# Designing a minibinder against a carboxymuconolactone decarboxylase family protein

Target, a bacterial carboxymuconolactone decarboxylase family protein: MAELTDDVLYGDVWERPELSKRDRSLVTVAALIALNRPDQLRSHLIRALENGVTQEELIETITHLAFYAGWPNAVNAINVAREVFEKK

Starting minibinder: SMQAVLDDGSDTVLLRFMRRAAKDLAARLAGKINASGDKSPEAKKAKGIFREVIKSDMSAKELFALARKGAKYMAPKLKKEALDTIDMMLSN

Folding the sequences together gives this model.
Amino acid sequence: MAELTDDVLYGDVWERPELSKRDRSLVTVAALIALNRPDQLRSHLIRALENGVTQEELIETITHLAFYAGWPNAVNAINVAREVFEKK
Amino acid sequence: SMQAVLDDGSDTVLLRFMRRAAKDLAARLAGKINASGDKSPEAKKAKGIFREVIKSDMSAKELFALARKGAKYMAPKLKKEALDTIDMMLSN
């Protein structure tokens, strides 16, 4: 399942021009924050950085979602982001 | 807890998040006063304090203390909601 999903998702769907890789990453991160999926959020924060979203923009995204997705979800997200940002 | 992060005082990802959260909270509280139609001197004082939270370059700890000060001027129902929100944010 994971290999097929990765081949189709990142080799086809994410390359489609209607939504940029950057915008796809922001949408995906926002969904995972709202669903409280920190296990999946870590890899997508990394992908967002690879697709040109900055650390400052991710902090802003999490802050913004604190008041739409709930404070506990935002706290979980910022702790994952801190771990991602502190690793090089 | 976020209160512990504020007390530590180091300039980290968590403190940048908390500074921004304090400012967003202040903007939302000012909006609630406006939506309520409260034009009292107390409501005006609260909005002035929230404007200071939004515009000031203060530590996250100072911004939350100032937001709490502003909330204390709000009408009783909004005040309770605001102070409970601040307490919840800092306790997590």

All structures and binding changes here were computed rather than measured, and reflect how a structure prediction model judged each mutant's interface.

## The binder's second and fifth helices

The first mutant combined F17V and R28H, and was predicted to bind far worse than the starting design, which served as the current lead. On the binder's second helix, F17 had rested against the target's I62, T63, W71, A74 and I78, while R28 had touched target F67 and hydrogen-bonded to Y68. The model could not place the mutant reliably. Both side chains became shorter, so either could have been responsible.

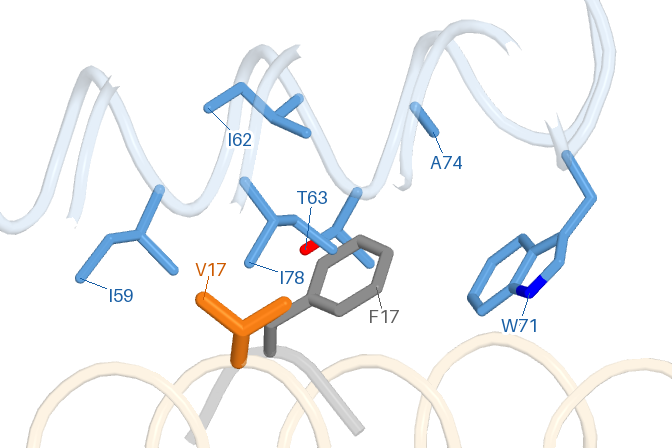
Binder F17V near target I62, T63, W71, A74 and I78, with the old side chain gray, the new one orange and target residues blue. Here and below, any dashes link polar atoms that lie close in one sampled model; the description keeps to bonds found in a majority of the models.

R20Y, on the same helix, had a strongly negative predicted effect. The arginine had formed salt bridges with the target's E56 and E60, hydrogen-bonded to the E56 backbone and lain against I59 and T63. Tyrosine kept only the T63 contact, probably because a neutral ring could not supply the charge pairing that these glutamates offered.

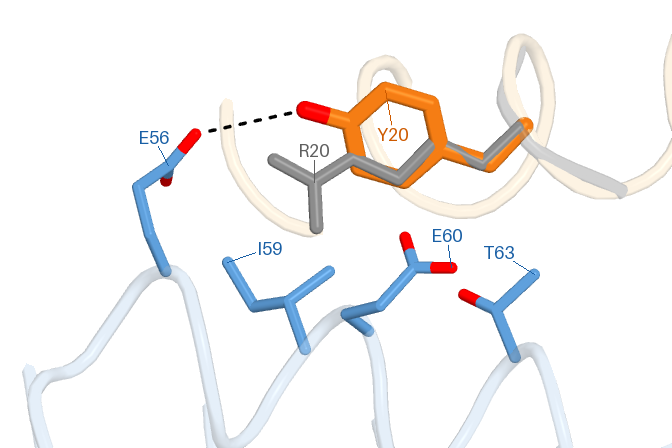
Binder R20Y near target E56, I59, E60 and T63.

With M89V, in the fifth helix, the binder was much less likely to bind, by the model. Methionine had spanned the target's F67 and W71, with a backbone hydrogen bond to W71, whereas valine retained only a nonpolar contact with W71. Binder M88 gained a contact with target P72, but binder F17 and M18 lost W71, and V13 lost I78. The short, branched side chain seemed to unsettle the fit well beyond its own position.

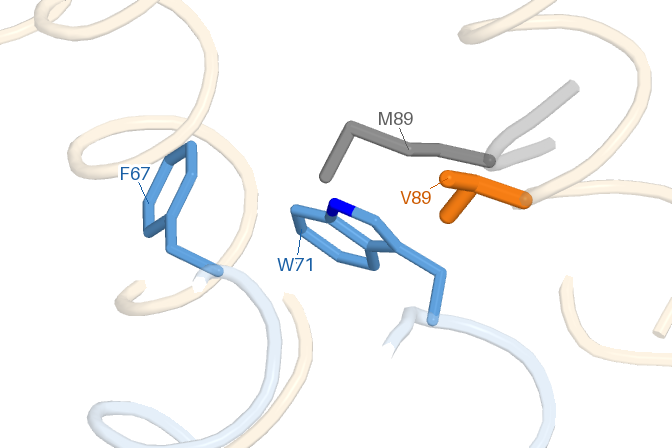
Binder M89V beside target F67 and W71.

L14W, back on the second helix, was predicted to be tolerated, with about the same outcome as the current lead, and was not kept. Tryptophan preserved leucine's contacts with target I78 and R82 and also reached V75. However, binder M2 lost V75, and M89 lost its hydrogen bond to target W71. There appeared to be room for a large ring, but no net benefit.

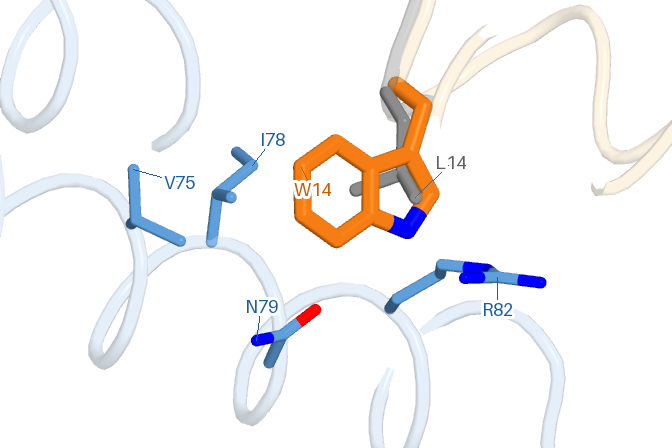
Binder L14W near target V75, I78, N79 and R82.

## The hydrophobic patch around target W71 and its borders

Pairing F17Y with A21V gave a mutant expected to be a far weaker binder, with no dependable bound arrangement. Tyrosine added a hydroxyl to a ring in largely nonpolar surroundings, and valine added bulk where binder A21 had met target W71. A poorly satisfied hydroxyl and crowding were both plausible causes.

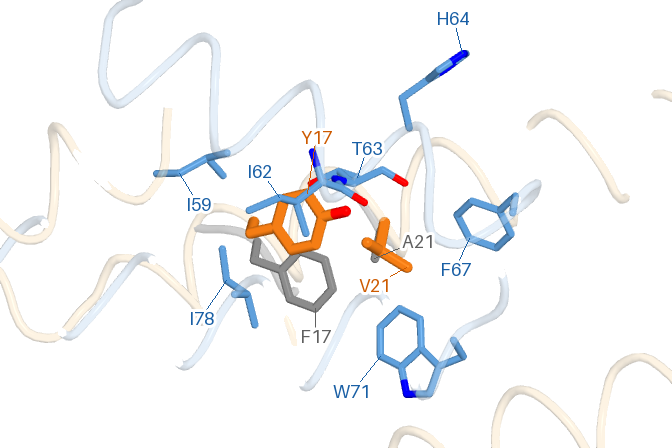
Binder F17Y and A21V, overlaid on the earlier pose, near target I62, T63, F67, W71 and I78.

The mutant carrying L14Y and R20S was predicted to bind worse. Tyrosine maintained the contacts with target I78 and R82, but serine touched only T63 and gave up both salt bridges. Binder M89 also lost its hydrogen bond to target W71, and binder N92 no longer touched that residue. The missing charge was a reasonable suspect, although the two replacements were not separated.

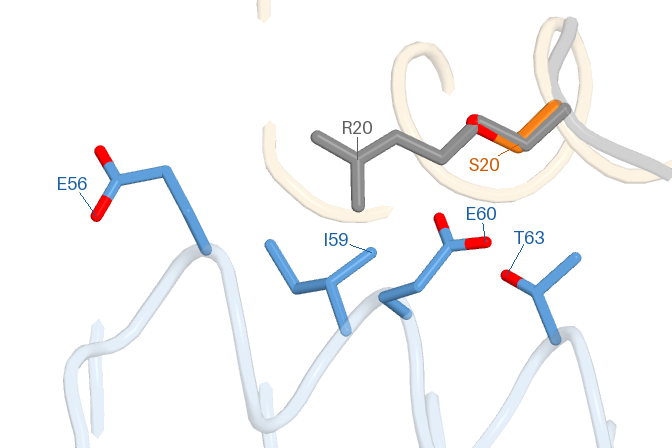
Binder R20S near target E56, I59, E60 and T63.

F17M together with L25K was predicted to be very damaging, and left the binder's placement uncertain. Methionine exchanged a rigid ring for a flexible chain, while lysine brought a charge to where binder L25 had lain against target F67. Either could have weakened the nonpolar fit.

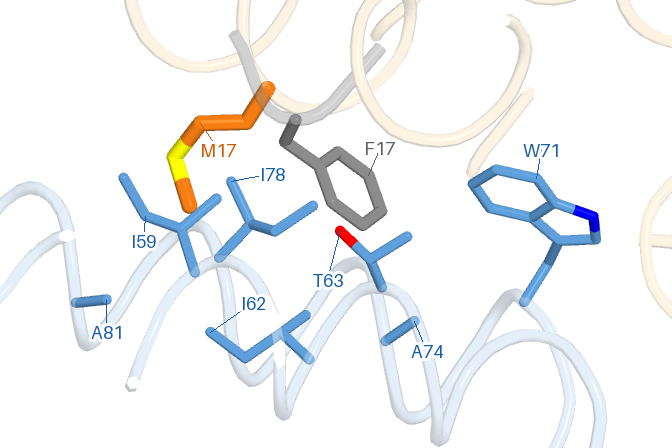
Binder F17M near target I62, T63, W71, A74 and I78.

The predicted effect of R28V with M89F was also strongly negative, and no trustworthy complex emerged. Both original binder residues had touched target F67. Valine could not offer arginine's hydrogen bond to target Y68, and phenylalanine may have been too rigid to follow methionine's path between F67 and W71.

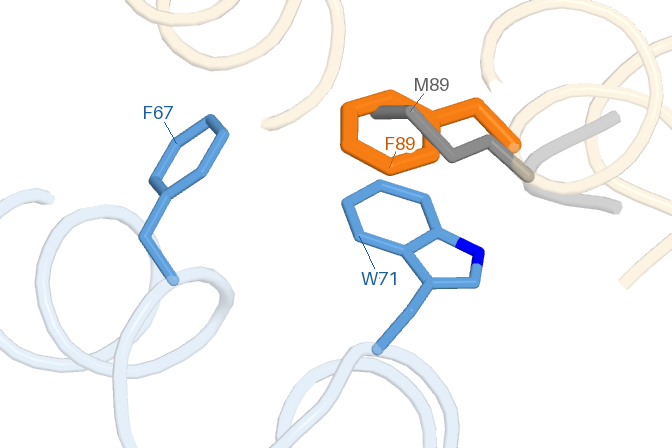
Binder M89F beside target F67 and W71.

F17L alone was expected to give a much weaker binder. The model found no convincing way to dock it, even though leucine is hydrophobic and well suited to helices. This isolated the importance of binder position 17 and suggested that the surface between target I62, W71 and I78 needed phenylalanine's size and flat shape.

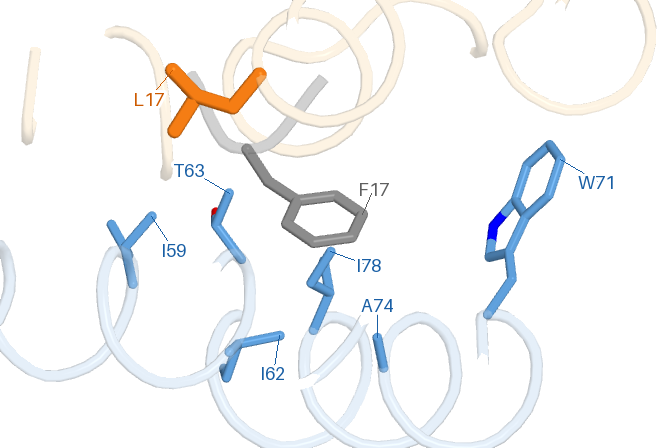
Binder F17L near target I62, T63, W71, A74 and I78.

The model judged the F17R mutant far less likely to bind and could not settle on its position. Arginine put a charge into the mostly nonpolar site that phenylalanine had filled, where shedding its surrounding water would presumably be costly.

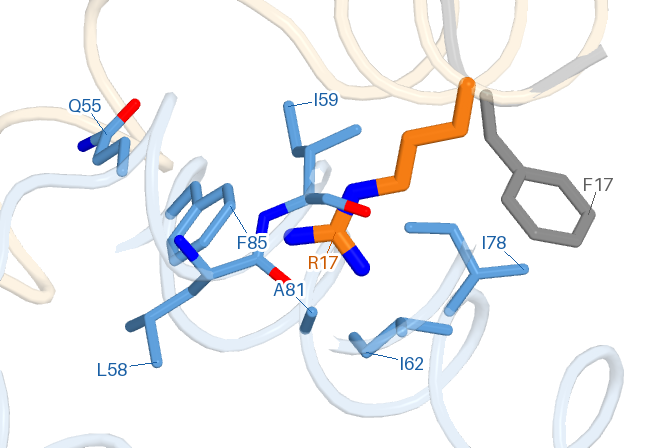
Binder F17R, overlaid on the earlier pose, near target I59, I62, I78 and A81.

Combining F17P and A21D was predicted to be highly damaging, again without a reliable complex. Proline removed the aromatic ring and, lacking a backbone NH, may have disrupted the second helix. Aspartate introduced a negative charge where alanine had touched target W71.

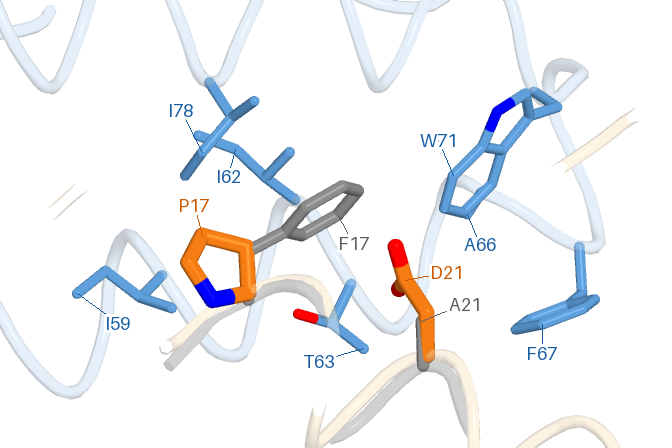
Binder F17P and A21D, overlaid on the earlier pose, near target I62, T63, F67 and W71.

F17I was predicted to bind far worse, and its bound position was unresolved. Like leucine, isoleucine offered a nonpolar side chain without the broad face of a ring. This reinforced the inference that hydrophobicity alone was not enough at binder position 17.

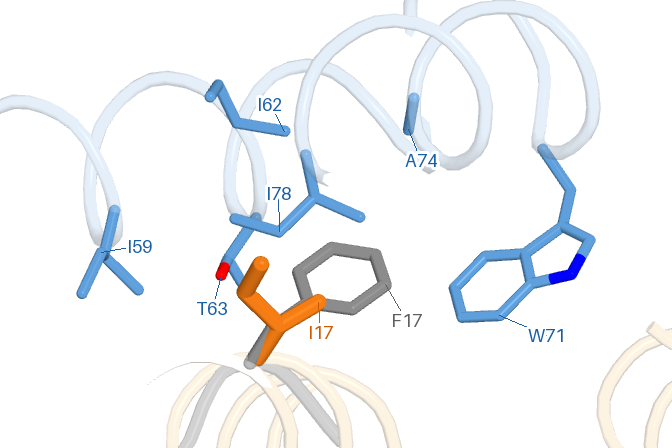
Binder F17I, overlaid on the earlier pose, near target I62, T63, W71, A74 and I78.

For R20V, the predicted effect was sharply negative and the docking uncertain. Valine could not form arginine's salt bridges to target E56 and E60. Every replacement tried here removed the positive charge and fared worse, although the contacts did not explain why the serine-containing mutant suffered less.

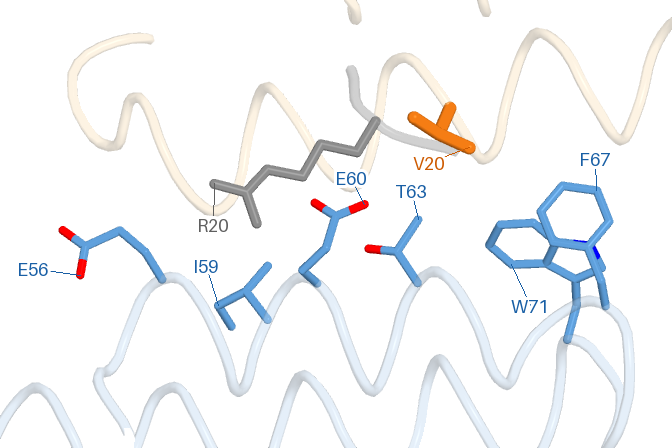
Binder R20V near target E56, I59, E60 and T63.

A21F with M89F was expected to make a far weaker binder, for which the model offered no credible placement. Binder A21 and M89 had both touched target W71, so two added rings may have crowded it. Neither replacement was tested alone.

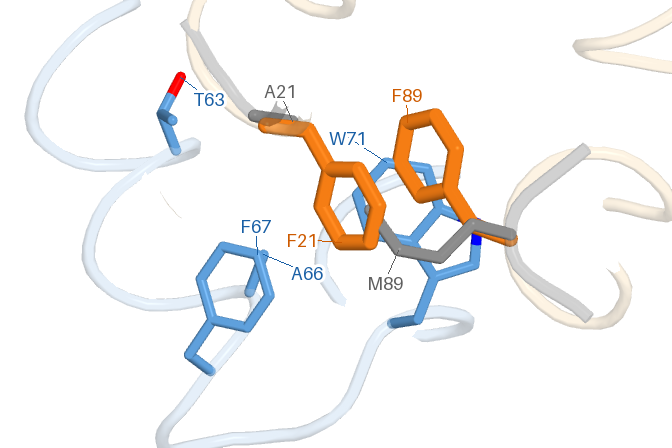
Binder A21F and M89F, overlaid on the earlier pose, near target T63, A66, F67 and W71.

## Around target F67, E56 and P72

The mutant with D24T and K55N was predicted to bind better, and became the current lead. Threonine touched target F67, as aspartate had, but an uncharged side chain with a methyl group plausibly suited that aromatic neighbor better. Binder position 55, in the third helix, made no consistent target contact as either lysine or asparagine. Because the replacements came together, neither could be given the credit.

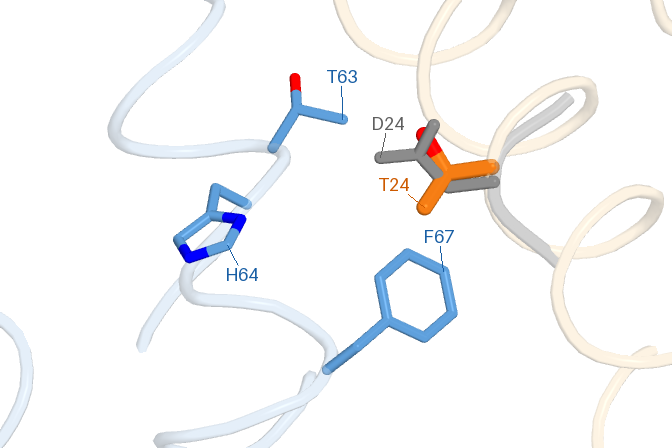
Binder D24T near target T63, H64 and F67.

Adding R16A to the current lead was predicted to be advantageous, and this replacement was carried forward too. Arginine's salt bridge to target E56 disappeared, and alanine only grazed I59. Binder R20 also lost its contact with target I59 and its hydrogen bond to the E56 backbone. These losses did not explain the gain, though alanine's preference for helices may have helped.

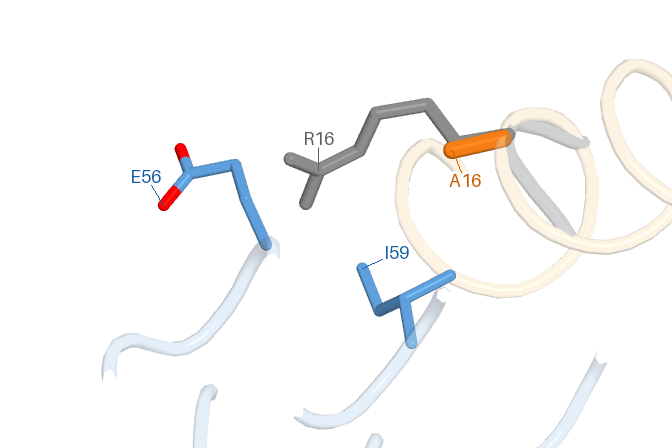
Binder R16A near target E56 and I59.

M88F, in the fifth helix, left predicted binding essentially unchanged from the current lead and was not adopted. Phenylalanine kept methionine's contact with target W71 and extended to P72, while binder N92 lost its contact with W71. The gain and loss may have offset each other.

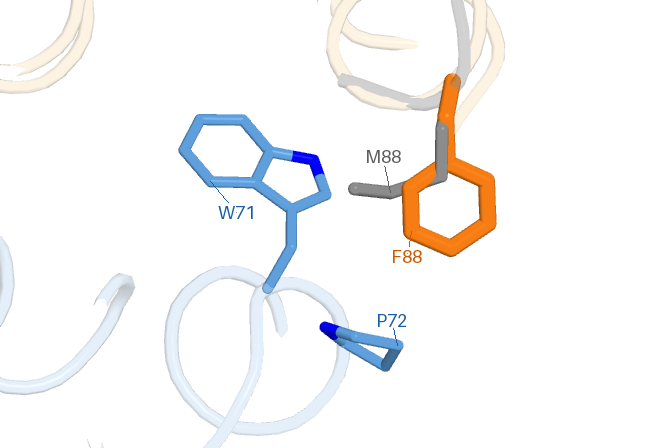
Binder M88F beside target W71 and P72.

## What the target wants from a binder

The best design carried R16A, D24T and K55N. It was predicted to bind far better than the starting design, and its interface was modelled with confidence.

Final minibinder: SMQAVLDDGSDTVLLAFMRRAAKTLAARLAGKINASGDKSPEAKKAKGIFREVINSDMSAKELFALARKGAKYMAPKLKKEALDTIDMMLSN

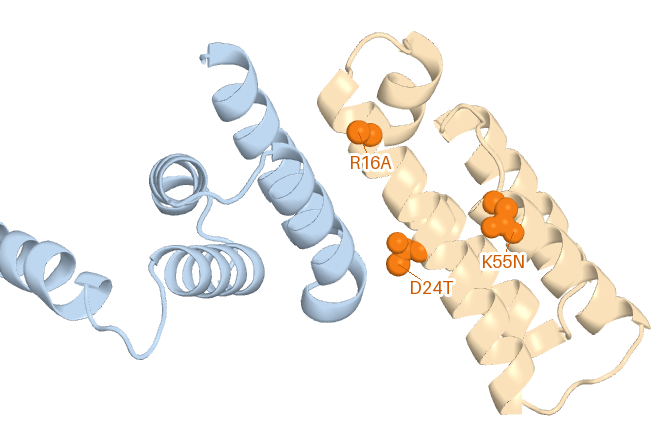
The final complex, with the target pale blue, the binder pale orange and side chains that differ from the start shown as orange spheres.

The predictions favored covering the target's hydrophobic helical surface with closely fitting side chains. Binder position 17 needed phenylalanine against target I62, T63, W71, A74 and I78. Leucine, isoleucine and arginine were each predicted to be very damaging on their own. Methionine was preferred at binder position 89, bridging target F67 and W71. Keeping A21 small and L25 nonpolar also looked prudent, as did retaining R28 beside target F67, although these binder positions were changed only in pairs.

Charge was favored selectively. Binder position 20 did best with arginine, which still paired with target E60 in the final design, whereas alanine was preferred to arginine at position 16. Binder D11, never replaced, formed a salt bridge with target R82 in the final model but also lay near the like-charged E86. Neutral threonine at binder position 24 was favored in combination with K55N.

Binder positions 14 and 88 accepted larger aromatic side chains without predicted gain. Overall, the predictions argued against reshaping F17, shortening M89, removing the charge of R20, or adding bulk or charge at binder position 21 beside target W71.